The target is a PqqD family protein from Bacillota.

Target sequence: MKYKLSSNLNISKTDDGGSIVLNSNDGQYYHLDQLTTNFLNLLIEGVSFEEFCKNISISYSVKLSQVMEDYKEILEKLQKLQILEVDK

Starting antibody Fv, with heavy and light chains each numbered sequentially: VH: QVQLQQPGAELVRPGASVKLSCKASGYTSGIYQINWFKQRPDQGLEWIGRINILTGEKHYNQKFKDKAILTVDRSSSTAYMQLSSLTSEDSAVYYCTRTSGIGEVSEDFDYWGQGTSVTVSS VL: DVVMTQTPLSLPVSLGDQASISCRSSQTAAFNDGLSFLHWYLQKPGQSPKLLIYKVSNRASGVPDRFSGSGSGTDFTLKISRVEAEDLGVYFCSQTLQIPPTFGGGTKLEIK

The two are predicted to dock like this:
């Protein structure tokens, strides 16, 4: 499954390693923390959800199933907020 | 629904240390940050620092870097703040709060614990 | 640190009055001049703070429409159109763009 940024977003990096996401169509804006920003960036660069979660599981010694559950919730929220969408 | 559970009160002696807990329940995600605030009646709310529950990464207000140590136990979904070398100036209510990583409503301080009242007394 | 200055420190009112609370930040709470991360909280006696208004003007879930927020740059205002007894307590503004996040000193809304 591949993902892309939704259209009409402006994304700017913040000093804490996170990002500000502005939807220029409706003026909605969000502050993503560093971990969520990293997740978003890797997905749009073509890293699969499963490979991302494996890397997190190894890096922090956390069960893969727990990482996948946690990041599935973030993925669904990013799609609900129209920040991320499935690439055709 | 997320709940942050804190003990109600701690009575401690000057010069001692105390370890305050903040246990998350109701939400199983490990991708959030726990923030700590100090509130004295005459000084309002001061941010002490935050810790990422997943990574253990910490960020301290410089004012508190020599007073507070933040840790996590991810297996129990519990964050801790240890306060050291206690004086009467440390008597306050200490709150933990959550930052969820995505600010749909407000990205910071969306859930608050009930607070722990710390009293430093001889 | 971004200093948040609230005025007045105490605001005595009669029930049904309009109330207005000012918050000024020592630096902009805005990312790129329009995207302010300025929030308002109410703390009732013996309780933790509760979010009222986020990102300047958005009411949190369950907050009555008699509460409204406005402002830009460094100057922000919270208004209550008709004060009710449940509105009494201490109001705080907060900025969350810059580290450390900071709160104002509070405004106590109380009955005359």

All structures here were computed rather than measured, and each change in binding reflects how a model judged the variant's predicted interface.

The first variant combined heavy S29A/S100G/I102G with light S36T. Heavy I102, in CDR-H3, had rested against target L32, K77, L78 and L81. The two heavy serines had only grazed the target, while light S36 had made a backbone hydrogen bond to target Y29. The mutations were predicted to weaken binding greatly, and the starting design remained the current lead. No reliable pose emerged, but removing the isoleucine side chain from a largely hydrophobic patch was a plausible cause.

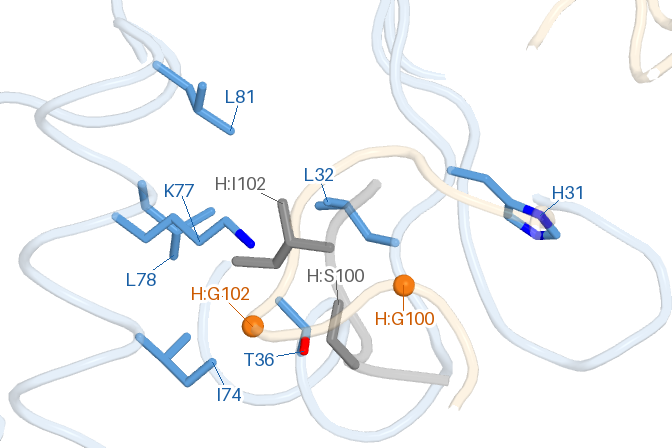
Heavy I102G/S100G laid onto the earlier pose near target L32, K77, L78 and L81, with old side chains gray, new ones orange and target residues blue. Only one of the repeated predictions is pictured each time, with dashes for its possible hydrogen bonds; the text counts only contacts that most of the models share.

Light F31L/N32S altered CDR-L1, where F31 had lain against target S12 and I20, and N32 had just reached S12. A large loss of binding was predicted. The complex could not be modelled with confidence, so any explanation is tentative, but leucine may have been a poor substitute for the broad aromatic ring.

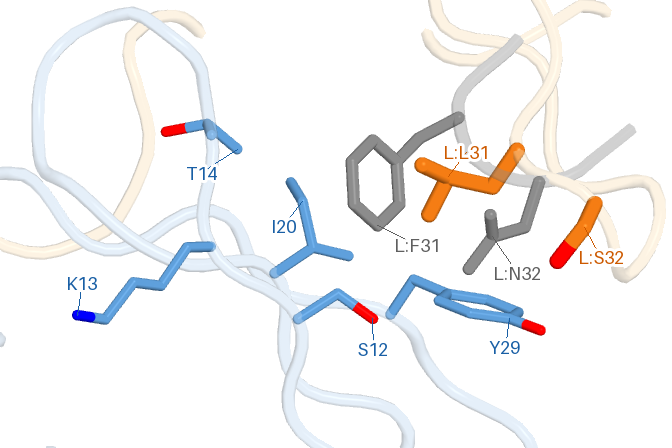
Light F31L/N32S beside target S12, I20 and Y29.

Heavy G30L/I31L changed neighbors in CDR-H1. G30 had offered a backbone hydrogen bond to target D70, and I31 had contacted target D70, Y71 and I74 along a helix. This pair was predicted to strengthen binding greatly and became the current lead. Heavy L31 kept the same partners, while L30 retained the hydrogen bond and added contact with target V62. Heavy L54 also settled against target L35 and Y60. Broader hydrophobic coverage probably helped, although the contributions of the two leucines could not be separated.

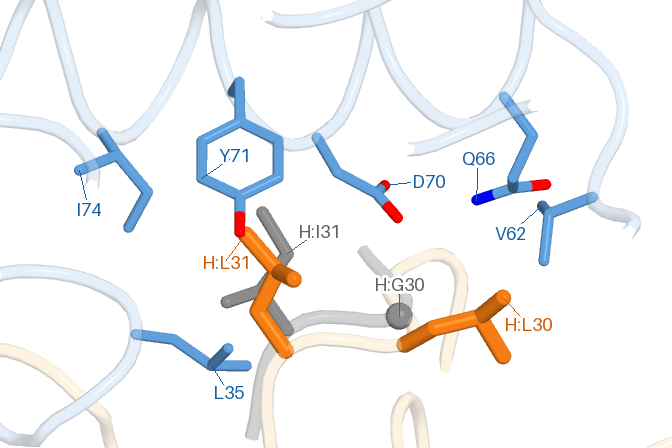
Heavy G30L/I31L among target L35, V62, D70, Y71 and I74.

Heavy L30V/L31M/E107F with light F37P replaced both new leucines. Heavy E107 had no stable partner, whereas light F37 had covered target I20, Y29, Y30 and H31. Predicted binding weakened sharply. Heavy M31 kept the helix contacts and reached target L35, but the shorter V30 lost target V62, and F107 found no partner. Light P37 only brushed target Y29, and the light S36 hydrogen bond disappeared. Lost packing in both chains, perhaps with distortion of CDR-L1 by proline, could account for the result.

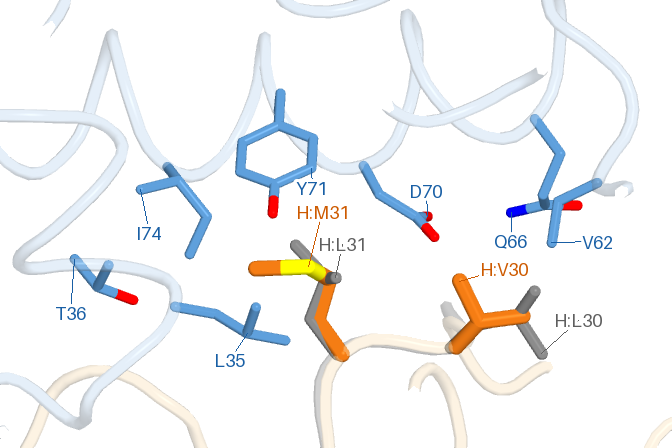
Heavy L30V/L31M near target V62, D70, Y71 and I74.

Next came heavy T55N/G101A/I102L/E104P. In CDR-H2, T55 had touched target L35 and Y60. In CDR-H3, G101 had bonded through its backbone to target D33 and T36, I102 had contacted target L32, T36, I74, K77 and L78, and E104 had skimmed the surface. The variant was predicted to strengthen binding and took over as the current lead. A101 preserved the backbone bonds, L102 exchanged target T36 for L81, P104 lay against target Y30, and N55 retained only target Y60. Better nonpolar packing and a stiffer CDR-H3 may have contributed, but no mutation was tested alone.

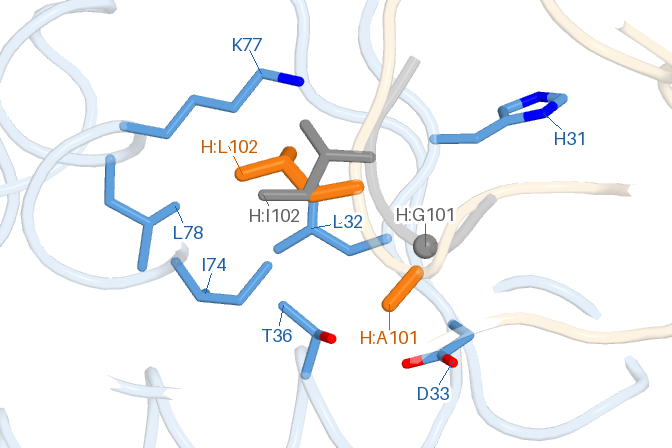
Heavy G101A/I102L beside target L32, D33, T36, I74, K77 and L78.

Heavy R50Y/P104G/V105L/D108S involved several kinds of contact. R50, in CDR-H2, had formed a salt bridge with target D16, and P104 had touched target Y30. V105 had paired with the backbone of target Y29 and packed against Y29 and H31, while D108 had hydrogen-bonded to H31. Binding was predicted to weaken. The pose shifted, leaving heavy Y50 and S108 without partners and G104 and L105 only in glancing contact. New hydrogen bonds elsewhere apparently did not make up for the lost salt bridge and the looser hold on the target strand.

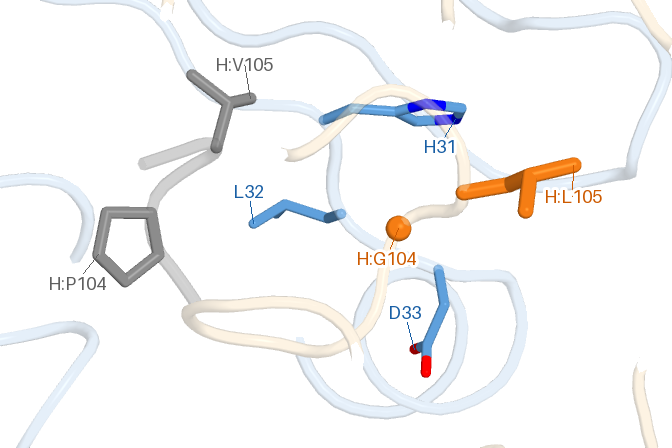
Heavy P104G/V105L near target H31, L32 and D33, with the old binder laid onto the new pose.

In heavy N55S/K58T with light N32T/F37L, heavy N55 had contacted target Y60 and K58 had no lasting contact. Light N32 had grazed target N10 and S12, and F37 had packed against target I20 and Y29. Predicted binding was essentially unchanged, so the current lead was kept. Heavy S55 still met Y60, and light L37 held Y29 while losing I20. Heavy N52 gained a hydrogen bond to target D33, possibly offsetting small losses. Light position 37 thus seemed able to accept leucine in this setting.

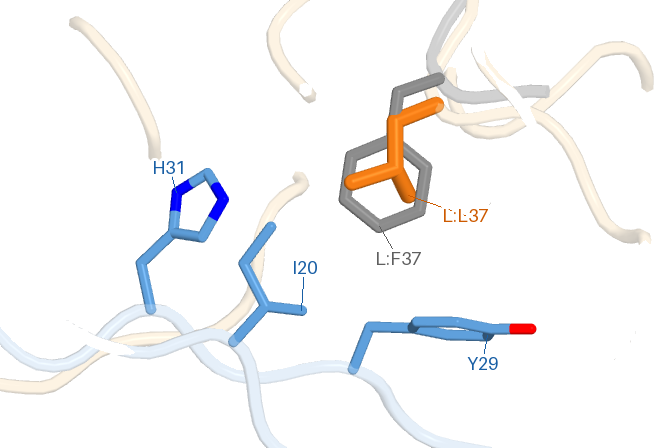
Light F37L beside target I20, Y29 and H31.

Light N32T/I99S paired the same marginal CDR-L1 position with a CDR-L3 isoleucine that had rested on target D15 and D16. The prediction again showed no appreciable change, and neither mutation was retained. Light T32 formed a hydrogen bond to target N10, while S99 made only faint contact with D15. Either the gain and loss balanced, or both contacts mattered little.

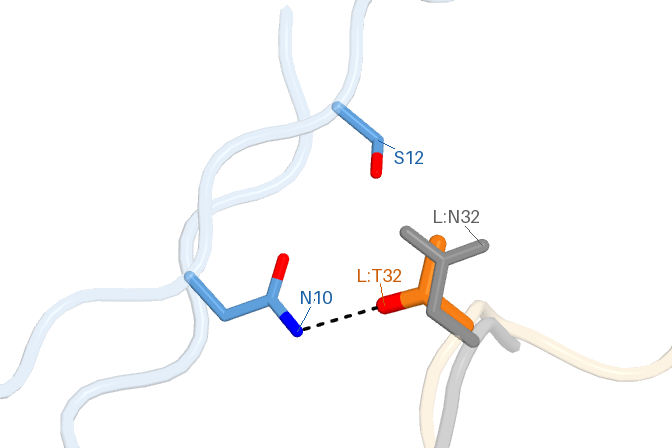
Light N32T beside target N10 and S12.

Heavy G103L with light S36T changed a CDR-H3 glycine that had paired with the backbone of target H31, and a serine that no longer had a steady partner. The combination was predicted to weaken binding. The backbone bond survived, but heavy L102 lost target I74 and heavy D108 lost its packing on H31. The leucine added no contact of its own, suggesting that its bulk disturbed the surrounding loop.

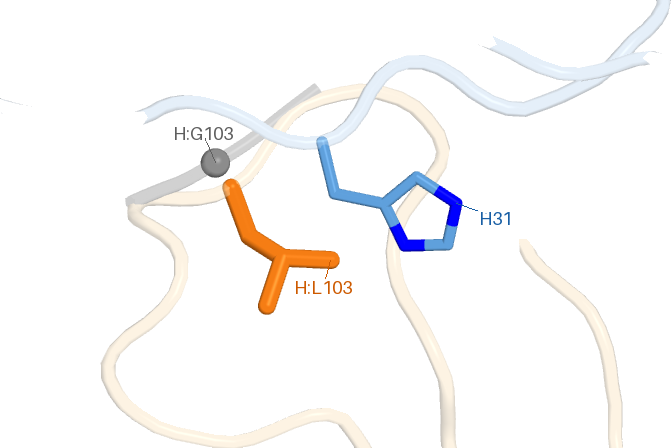
Heavy G103L next to target H31.

Heavy G103L was then combined with light N32T, again replacing the glycine paired with target H31 and the asparagine near target N10. Weaker binding was predicted here too. Light T32 bonded to N10, but heavy L102 and D108 lost the same contacts as before. Since N32T had appeared in two neutral variants, G103L was the likelier cause.

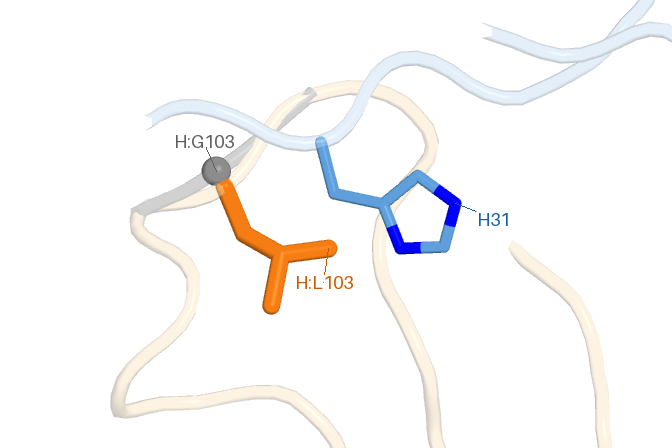
Heavy G103L and target H31 in the variant carrying light N32T.

Another variant joined heavy G56R/G103P to light D33K/F37L. Heavy G56 had no regular partner, and G103 had made its backbone bond to target H31. Light D33 had hydrogen-bonded to target Y29, and F37 had contacted target I20 and Y29. These mutations were predicted to weaken binding severely. Heavy R56, heavy P103 and light K33 made no stable contacts, and light L37 scarcely reached I20. Proline lacks an amide hydrogen and restricts the backbone, which may have broken the pairing with H31 just as the grip on Y29 loosened.

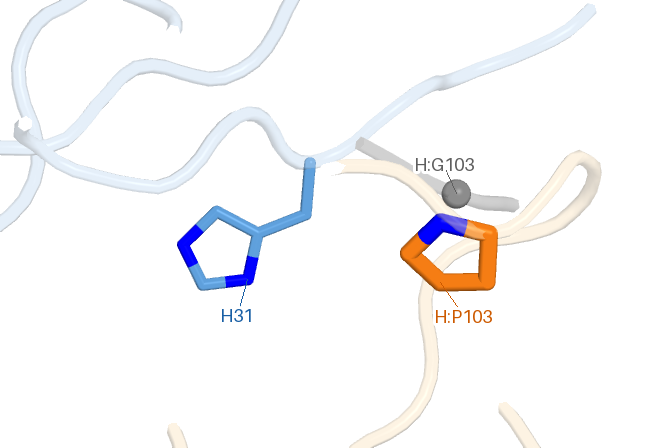
Heavy G103P next to target H31.

Light G34D/Q98K changed positions in CDR-L1 and CDR-L3 that had made no sustained contact with the target. Binding was predicted to stay about the same, and the current lead stood. Light D34 packed against target Y29 and hydrogen-bonded to it, but light D33 lost its own bond to that tyrosine, and K98 remained unengaged. One aspartate appeared simply to take over from the other.

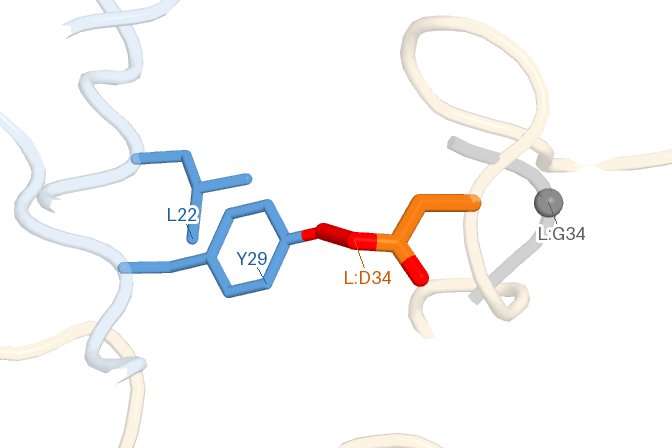
Light G34D near target L22 and Y29.

Heavy L30F/L102S replaced two leucines. L30 had touched target Q66 and bonded through its backbone to D70, while L102 had occupied the patch formed by target L32, I74, K77, L78 and L81. The predicted effect was a large weakening of binding. In a shifted pose, heavy F30 reached target V62 but lost the D70 bond, S102 merely brushed K77, and A101 lost its pairing with target D33. As in the variant with glycine at 102, a small side chain probably left the hydrophobic patch uncovered, though F30 may have shared responsibility.

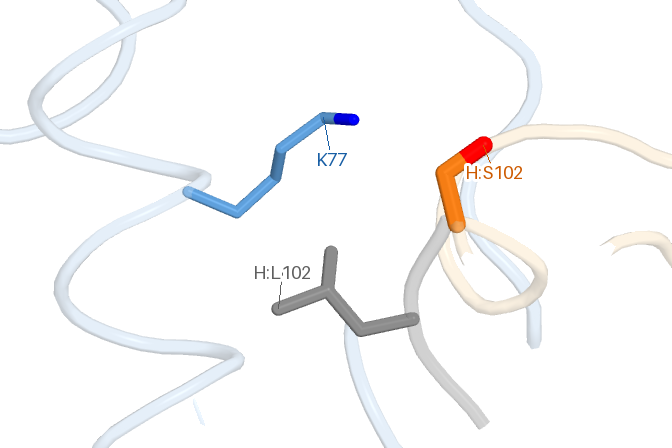
Heavy L102S near target K77, with the old binder laid onto the new pose.

In heavy S29E/E57Q/P104I/V105R, S29 had lightly touched target Q66 and D70, and E57 had grazed target Q34. P104 and V105 had lain along the strand from target Y29 to H31. Binding was predicted to become much weaker. Heavy I104 gained packing and R105 formed a salt bridge with target D16, but the pose moved. The backbone bond at heavy 105 switched from Y29 to H31, A101 lost its bonds to target D33 and T36, and heavy E29 lay close to target E73. Altered strand pairing and charge repulsion probably outweighed the new contacts.

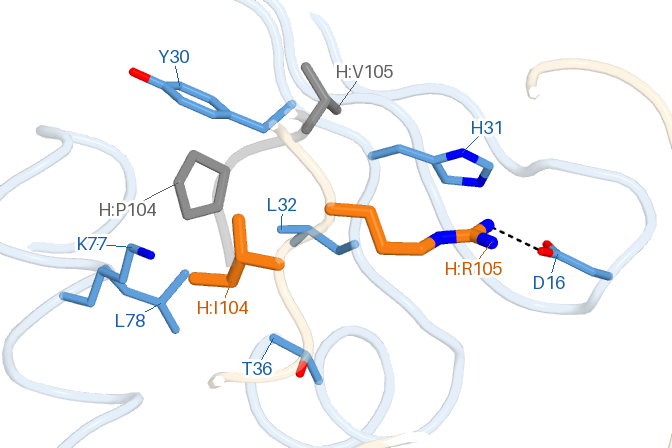
Heavy P104I/V105R near target D16, Y30, H31 and L32, with the old binder laid onto the new pose.

Heavy G103L with light D33E replaced the glycine paired with target H31 and the aspartate bonded to target Y29. A steep decline in binding was predicted. Heavy L103 kept its backbone bond, but A101 lost target T36 and L102 lost target I74. Light E33 no longer engaged Y29, although light N32 gained a bond to it. The decline exceeded that of the other G103L variants, suggesting that the longer acidic side chain added a penalty.

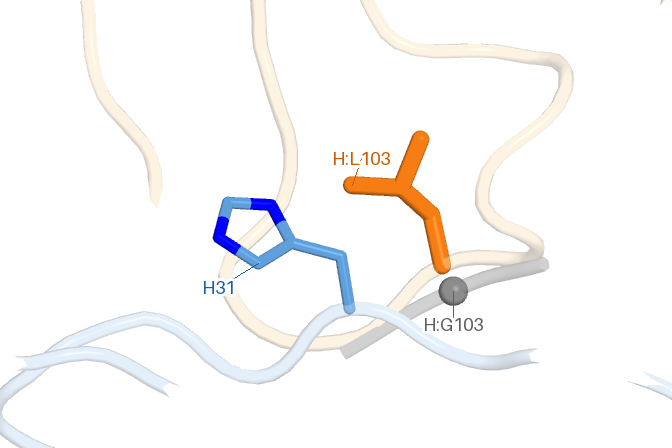
Heavy G103L and target H31 in the variant carrying light D33E.

Heavy T28N/G103M was combined with light K55Y/I99N. Heavy T28 and G103 had made backbone bonds to target Q66 and H31, respectively. Light K55, in CDR-L2, had lain against target Y29, and I99 against target D15 and D16. This variant was predicted to weaken binding. Both backbone bonds persisted, but light Y55 and N99 lost contact, light D33 lost its bond to Y29, and heavy D108 no longer packed on H31. Added bulk at heavy 103 and reduced contact with Y29 were both plausible causes.

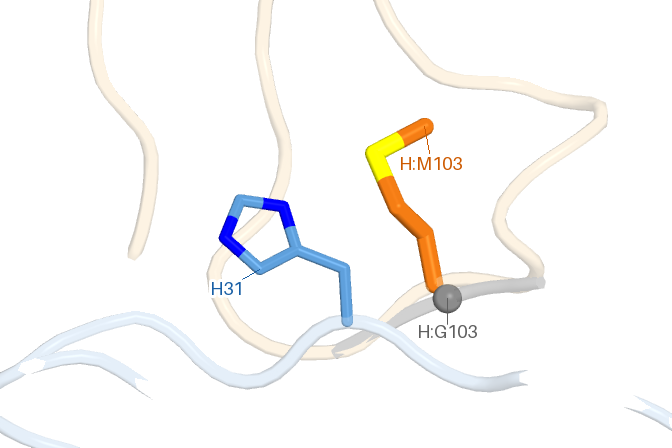
Heavy G103M next to target H31.

The best design overall therefore carried heavy G30L/I31L/T55N/G101A/I102L/E104P with the original light chain. It had a confidently modelled interface and was predicted to bind much more strongly than the starting design.

Final sequence: VH: QVQLQQPGAELVRPGASVKLSCKASGYTSLLYQINWFKQRPDQGLEWIGRINILNGEKHYNQKFKDKAILTVDRSSSTAYMQLSSLTSEDSAVYYCTRTSALGPVSEDFDYWGQGTSVTVSS VL: DVVMTQTPLSLPVSLGDQASISCRSSQTAAFNDGLSFLHWYLQKPGQSPKLLIYKVSNRASGVPDRFSGSGSGTDFTLKISRVEAEDLGVYFCSQTLQIPPTFGGGTKLEIK

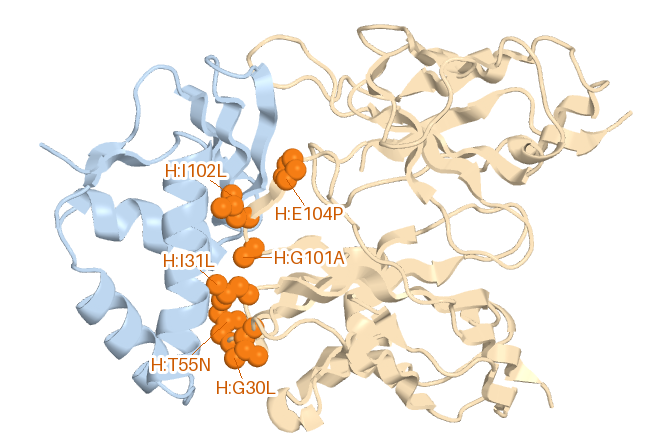
The whole final complex, with the target pale blue, the binder pale orange and side chains that differ from the start shown as orange spheres.

For this target, the predictions favor a CDR-H3 that pairs its backbone with target Y29, H31 and D33, with alanine at heavy 101, glycine at 103, proline at 104 and valine at 105. Heavy 102 should supply a sizeable aliphatic side chain, such as leucine, for the patch around target L32, I74, L78 and L81. Leucines at heavy 30 and 31 suit the helix spanning target Q66 to I74, with heavy L54 covering target L35 and V62.

Around this core, the predictions favor keeping heavy R50 opposite target D16, heavy D108 at target H31, and light F31 over target I20. Target Y29 is well served by a short acidic side chain at light 33 or 34 and by packing from light K55 and a hydrophobic residue at light 37. The changes to avoid, all seen only in combination with others, are glycine or serine at heavy 102, bulk or proline at heavy 103, proline at light 37, and a negative charge facing target E73.